# Designing a minibinder against a DUF7716 protein from Cobetia

Our target is a DUF7716 domain-containing protein from Cobetia, possibly just one domain of it: MSIKTYRLIDVLKGTEGLGEDDALYLPPGPWEKETTSLTWDVDDVDPDADPEAAKQLGMKYVIMIQDLDDIAKNLESQIENPSDDDYISAFIFYMENDAFIYNGS

We start from this 90-residue minibinder: SRMEALRLLREWRVELARRFPGFVLDRPGYLWVRKLRAPSGDPVILFFRVKGEGIKVTLTAGEKEVRVYTLEEARRAFEEIVRRYEELVR

The predicted pose of the binder on its target:
């Protein structure tokens, strides 16, 4: 069975086909827009485990897709037509700070 | 809302880390995982995650118990959930 993967940037921008209970899995960093990513329903695995597909691809749990949707919505509320680099930066900021990028007011 | 659920888990992580120093494991983003052992030697896992706009709580001690709470239910249930966990790991 082939394992379905996505470019990280497509997941950050909310590509179709992602389930509401999906999480994002990534290889070790640093992460860039073309980084290969896996999404997987977390309810298909034990709470402290990773899916076999992630293990096969050398990927680890990063974040829930619903959190990525929130990151994107926050970014889009602050920047009209964000660039791909804007999405990556917002994601990295969130992962490093456990907080959204802030509106300069 | 989902953001309120995420803030609640962050507050709980701080409180759980205070109560159980060295036994809190979290994942980047928002999942919080707690693992200890019962006196019997069985692993006991108390796990929280945001599910929809609520909190899914999993307590494993031999058998797995899972419940999804609304935010209001979760706030009210937190102390009982922790008390039950403490009884299992005592």
């Amino acid at each position: 069975m082939s394992i379905k993967t996505y470019r990280l940037i497509d997941v950050l921008k909310g590509t179709e086909g992602l389930g509401e209970d999906d999480a994002l899995y990534l290889p070790p960093g640093p992460w860039e827009k073309e980084t290969t990513s896996l999404t997987w329903d977390v309810d298909d695995v034990d709470p402290d485990a990773d899916p076999e597909a992630a293990k096969q691809l050398g990927m680890k749990y990063v974040i829930m897709i619903q959190d990525l949707d929130d990151i994107a919505k926050n970014l889009e509320s602050q920047i009209e037509n964000p660039s791909d680099d804007d999405y990556i930066s917002a994601f990295i900021f969130y992962m490093e700070n456990d907080a959204f990028i802030y509106n300069g007011s | 809302s989902r953001m309120e659920a995420l803030r609640l888990l962050r507050e709980w992580r701080v409180e759980l880390a205070r109560r159980f120093p060295g036994f809190v494991l979290d994942r980047p983003g928002y999942l919080w995982v707690r693992k200890l052992r019962a006196p019997s030697g069985d692993p006991v896992i108390l796990f929280f995650r945001v599910k929809g706009e609520g909190i899914k709580v999993t307590l494993t001690a031999g058998e797995k118990e899972v419940r999804v709470y609304t935010l209001e239910e979760a706030r009210r249930a937190f102390e009982e959930i922790v008390r039950r966990y403490e009884e299992l790991v005592r």

The target site spans helices (Val42, Asp43, Gln66, Asp67, Asp70, Tyr94), strand residues (Tyr61, Val62, Met64) and loops (Glu20, Asp21, Asp46 to Asp50, Asp98 to Phe100). Every structure and binding effect we discuss is inferred by computation, not observed in an experiment.

Each design makes one substitution in the binder and is compared with the current lead. At first that is the starting sequence, which the prediction cannot place confidently on the target.

## Tyr30Val

We begin in the binder's second strand, swapping Tyr30 for a small, branched valine. Without a reliable pose, we cannot say what the tyrosine touches. The design is inferior by the score. Its placement is also uncertain, so contacts offer no explanation.

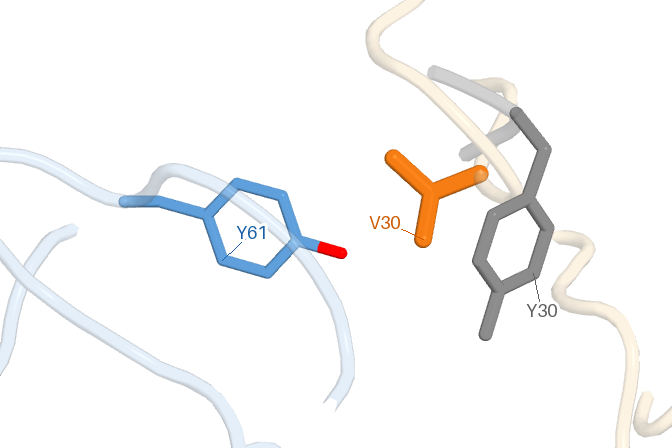
Tyr30Val near the target's Tyr61, with the old binder laid onto the new pose, the old side chain in gray, the new one in orange and target residues in blue. Each close-up shows one of several predicted models, with close polar atoms joined by dashes; only those that persist from model to model count as bonds in the text.

## Gly29Ala

Next door, loop residue Gly29, also without dependable contacts, becomes alanine. This design is superior by the score and becomes the current lead. The binder now has a credible pose, with Ala29 grazing the target's Tyr61, Met64 and Asp67. Such light contact explains little; perhaps the methyl group steadies the loop or just fits the available space.

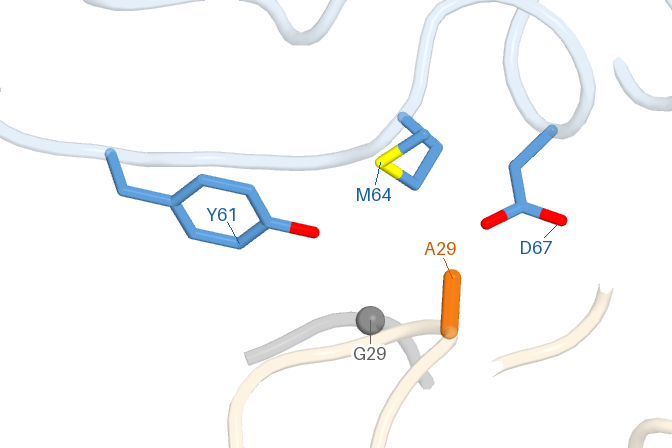
Gly29Ala beside the target's Tyr61, Met64 and Asp67, with the old binder laid onto the new pose.

## Ala29Ile

What if that alanine, only brushing the target's Tyr61, Met64 and Asp67, grows into isoleucine? The result is inferior by the score, and the pose becomes uncertain again. The loop may have room for a methyl group but not a branched side chain.

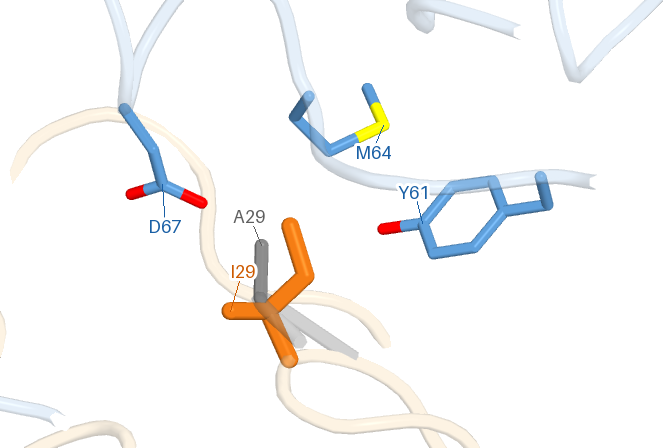
Ala29Ile with the target's Tyr61, Met64 and Asp67.

## Lys56Leu

In the binder's fourth strand, Lys56 forms a salt bridge with the target's Asp43. Leucine in its place is inferior by the score, leaving no trustworthy pose. A hydrocarbon cannot pair with a carboxylate, so the missing charge is the likely cause.

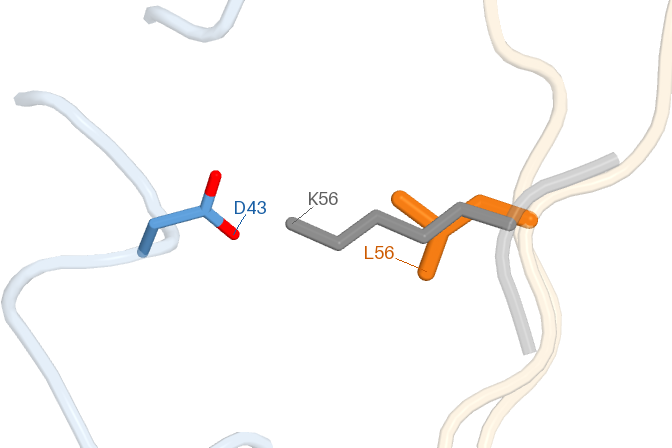
Lys56Leu and the target's Asp43.

## Arg27Phe

Arg27, in the binder's first strand, pairs with the target's Asp50 and lies against Tyr61. With phenylalanine here, the design is inferior by the score and cannot be placed reliably. A ring could in principle pack on the tyrosine, but it has no charge to offer the aspartate.

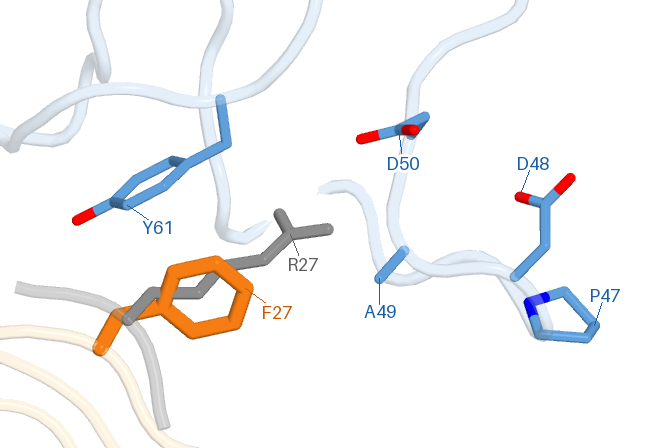
Arg27Phe near the target's Pro47, Asp48, Ala49, Asp50 and Tyr61.

## Arg2Val

In the first helix, the binder's Arg2 packs against and hydrogen-bonds to the target's Gln66, and forms salt bridges with Asp67 and Asp70. We substitute valine. By the score this is far inferior, and confidence in the pose is lost. Valine presumably lacks both the reach and the polar groups to engage this helix.

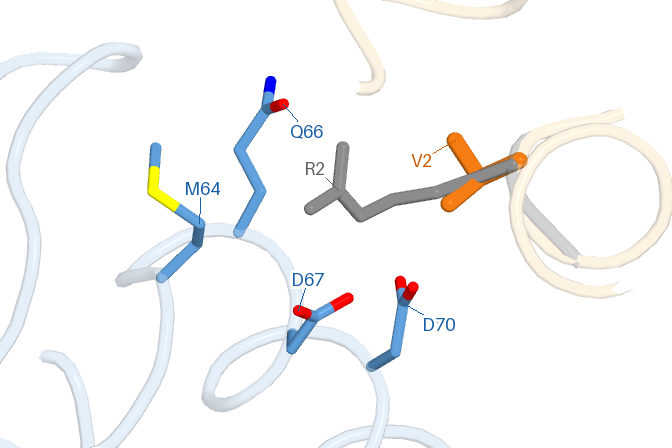
Arg2Val with the target's Met64, Gln66, Asp67 and Asp70, the variant laid onto the earlier design's pose.

## Met3Arg

Its helical neighbor, Met3, rests on the target's Phe100. Changing it to arginine proves superior by the score, and we carry this forward alongside Ala29.

Arg3 still packs on Phe100, and now also packs against and hydrogen-bonds to the target's Tyr94. It engages Asp98 through both a salt bridge and a hydrogen bond to the backbone. Arginine seems to suit this mixed patch because it can lie against rings while delivering a charge to the acid beside them.

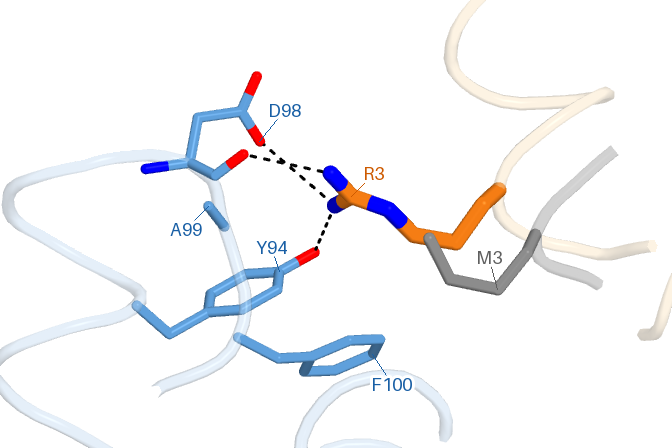
Met3Arg among the target's Tyr94, Asp98, Ala99 and Phe100.

## Arg49Leu

From the third strand, the binder's Arg49 forms salt bridges with the target's Asp21 and Asp43 and packs on Val42 and Met64. Leucine here gives a design far inferior by the score, with no dependable pose. Hydrophobic character alone apparently cannot replace a residue that links two acidic parts of the target.

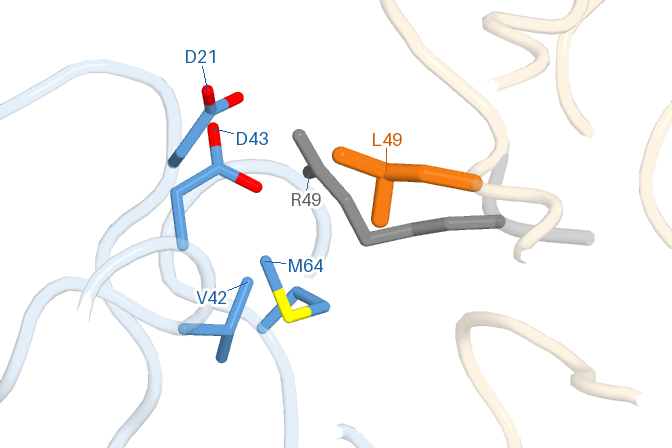
Arg49Leu with the target's Asp21, Val42, Asp43 and Met64.

## Arg27Asp

Now we reverse the charge of the binder's Arg27, the partner of the target's Asp50 and Tyr61. The aspartate design comes out far inferior by the score, and its placement is unresolved. The substitution probably turns attraction to Asp50 into repulsion, while offering Tyr61 less to pack against.

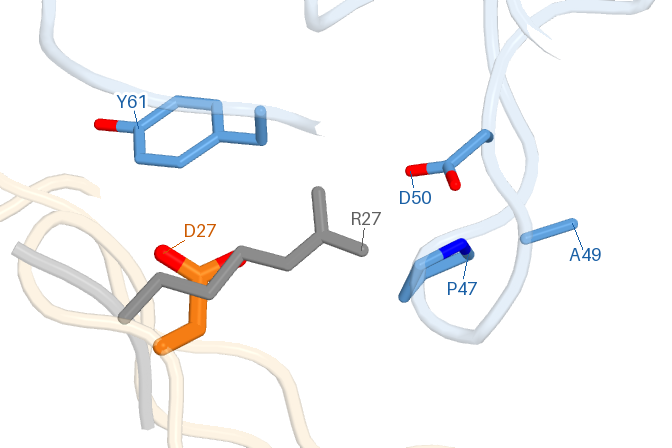
Arg27Asp near the target's Pro47, Ala49, Asp50 and Tyr61.

## Gly52Trp

Gly52 sits in a binder loop, where its backbone hydrogen-bonds to the target's Gln66. Putting tryptophan there is far inferior by the score. No convincing pose remains. The large ring may block the close approach that bond needs, or the loop may require a shape that glycine adopts easily.

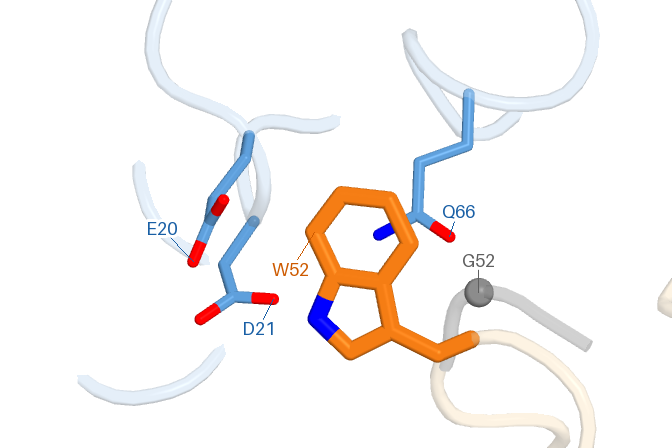
Gly52Trp beside the target's Glu20, Asp21 and Gln66.

## Arg27Val

Valine, a residue comfortable in strands, now replaces the binder's Arg27 opposite the target's Asp50 and Tyr61. It is far inferior by the score, again without a reliable pose. Aromatic, acidic and aliphatic replacements all fall short, suggesting that this position needs a positive charge on a long side chain.

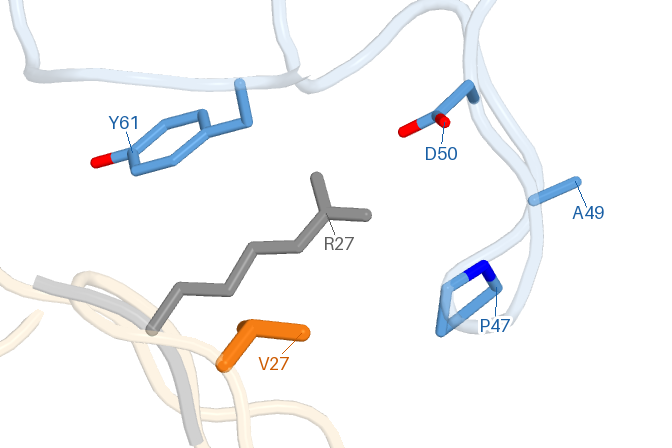
Arg27Val near the target's Pro47, Ala49, Asp50 and Tyr61.

## Tyr30Met

In the current lead, the binder's Tyr30 packs against the target's Val42 and Tyr61. We try methionine, and the design is far superior by the score. Met30 joins Arg3 and Ala29 in the current lead.

Methionine touches the same two residues, so the contacts alone do not explain the gain. Its flexible chain may fit this hydrophobic patch better than a rigid ring, while the valine tried in the starting sequence may be too short.

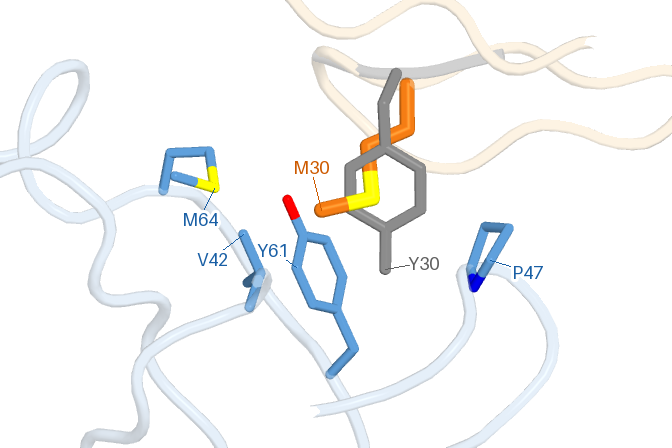
Tyr30Met with the target's Val42, Pro47, Tyr61 and Met64.

## Trp32Asn

Further along that strand, the binder's Trp32 covers the target's Pro47 and Asp48. The score rates asparagine here as inferior. Asn32 only skims Asp48 and no longer reaches Pro47. Aromatic rings pack well on proline, and a small amide probably cannot supply that surface.

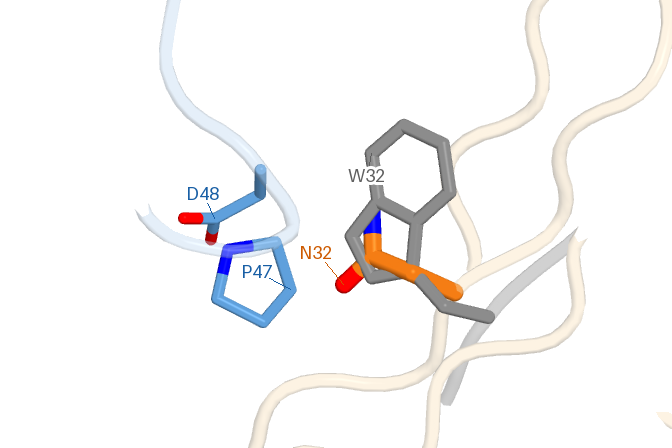
Trp32Asn against the target's Pro47 and Asp48.

## Met30Leu

The binder's Met30, nestled against the target's Val42 and Tyr61, becomes leucine. The two designs are about level by the score, and we keep methionine. Leu30 contacts the same pair, although the binder's Arg49 loses its packing on the target's Met64. The patch seems to accept either medium-sized aliphatic side chain, with no special need for sulfur.

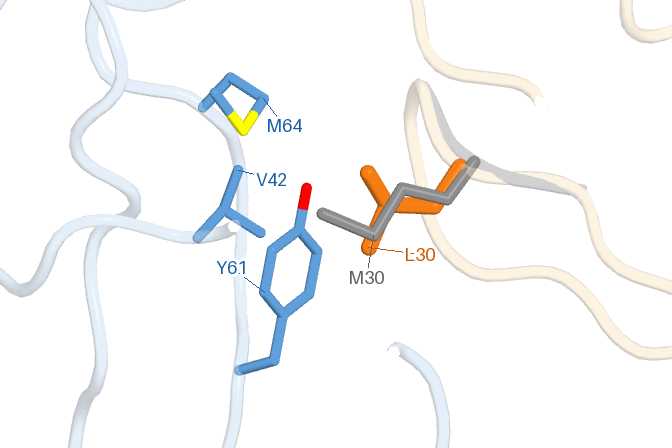
Met30Leu with the target's Val42, Tyr61 and Met64.

## Lys51Leu

Lys51, in the binder's third strand, forms salt bridges with the target's Glu20 and Asp21. Exchanging it for leucine is far inferior by the score. Leu51 packs on Glu20, but both bridges disappear, as does the packing of the binder's Arg3 on the target's Tyr94. This acidic loop appears to need a countercharge more than mere contact.

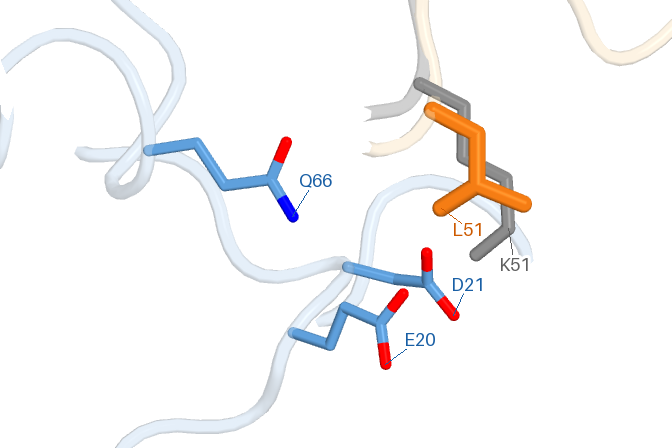
Lys51Leu near the target's Glu20, Asp21 and Gln66.

## Lys56Ala

We return to the binder's Lys56, paired with the target's Asp43, and trim it to alanine. The design is far inferior by the score. Ala56 makes no consistent contact, and the binder's Arg3 and Arg49 stop packing on the target's Tyr94 and Met64, respectively. Taken with the leucine result, this suggests that the salt bridge helps seat the whole binder.

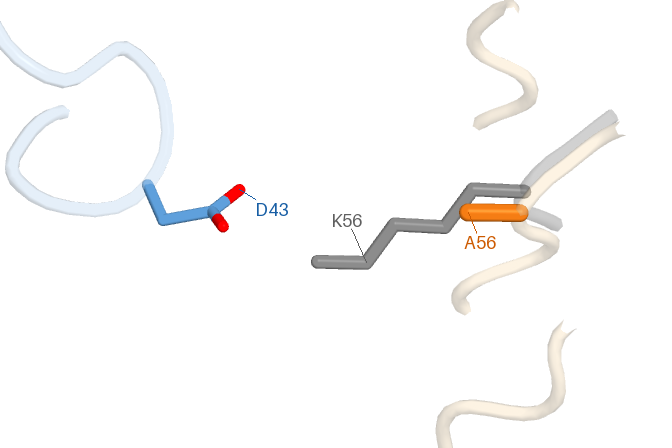
Lys56Ala and the target's Asp43.

## Arg2Tyr

In the current lead, the binder's Arg2 packs on and hydrogen-bonds to the target's Gln66 and pairs with Asp67. Tyrosine in this position is inferior by the score. It packs on both residues and hydrogen-bonds to Asp67, but cannot form a salt bridge.

The binder's Arg3 shifts its charge pairing from the target's Asp98 to Asp67 and Asp70, also giving up its bond to the Asp98 backbone. The binder's Lys64 gains a bridge to the target's Asp46, while Arg49 loses the target's Met64. The new pairs apparently do not compensate: an arginine at position 2 may leave Arg3 free to hold Asp98.

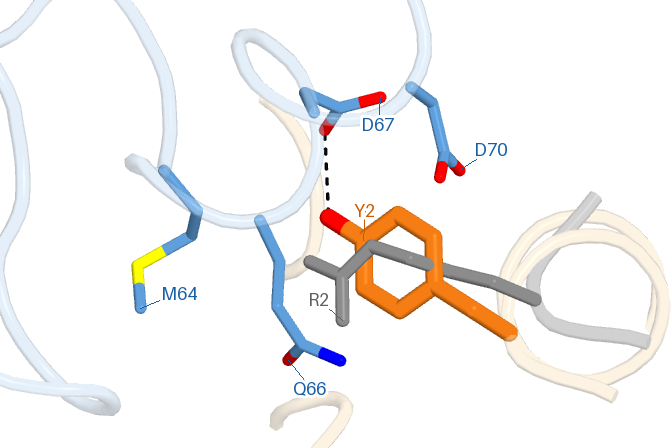
Arg2Tyr with the target's Met64, Gln66, Asp67 and Asp70.

## Trp32Pro

Proline now replaces the binder's Trp32, which lies over the target's Pro47 and Asp48. By the score the result is far inferior, and the pose is no longer dependable. Like asparagine, proline removes the broad ring, and lacking a backbone NH, it may also disrupt the strand.

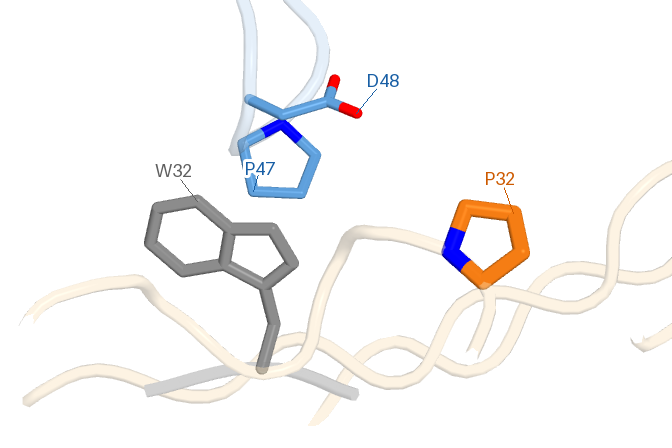
Trp32Pro near the target's Pro47 and Asp48, the variant laid onto the earlier design's pose.

## Leu6Glu

Leu6, in the binder's first helix, makes only glancing contact with the target's Asp67 and Tyr94. A glutamate there is inferior by the score. Glu6 hydrogen-bonds to Tyr94 but sits close to the target's Asp67 and Asp98, and the binder's Arg49 again loses the target's Met64. Repulsion between the acids likely outweighs the new bond.

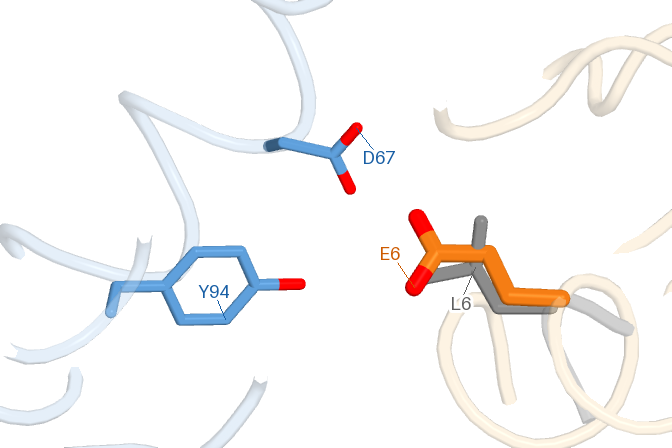
Leu6Glu beside the target's Asp67 and Tyr94.

## What this target wants

The best design overall combines Met3Arg, Gly29Ala and Tyr30Met: SRREALRLLREWRVELARRFPGFVLDRPAMLWVRKLRAPSGDPVILFFRVKGEGIKVTLTAGEKEVRVYTLEEARRAFEEIVRRYEELVR

It is far superior to the start by the score, and its interface is predicted with confidence.

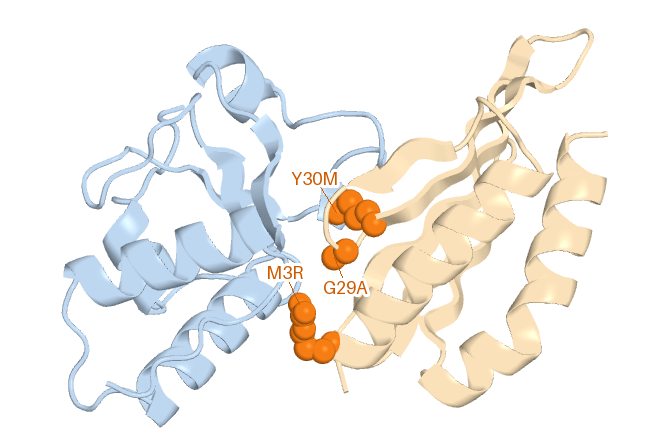
The whole final complex, with the target in pale blue, the binder in pale orange and the side chains that differ from the start as orange spheres.

The predictions favor long, positively charged side chains facing the target's acids. The binder's Arg2 meets Asp67, Arg3 meets Asp98, Arg27 meets Asp50, Arg49 meets Asp21 and Asp43, Lys51 meets Glu20 and Asp21, and Lys56 meets Asp43. The arginines also pack against neighboring target side chains.

Between these charges, the predictions favor methionine or leucine at binder position 30, against the target's Val42 and Tyr61, and tryptophan at 32, over Pro47. In the binder's loops, they prefer alanine at 29 and glycine at 52. The binder's Arg10 and Arg34 pair with the target's Asp98 and Asp48, and its Pro28 and Phe47 contact Tyr61 and Pro47, but these four positions remain untested.

For better predicted binding, avoid trading the salt bridges for hydrophobic contact, placing acids near the target's aspartates, putting bulky residues at binder positions 29 and 52, or removing the ring at 32.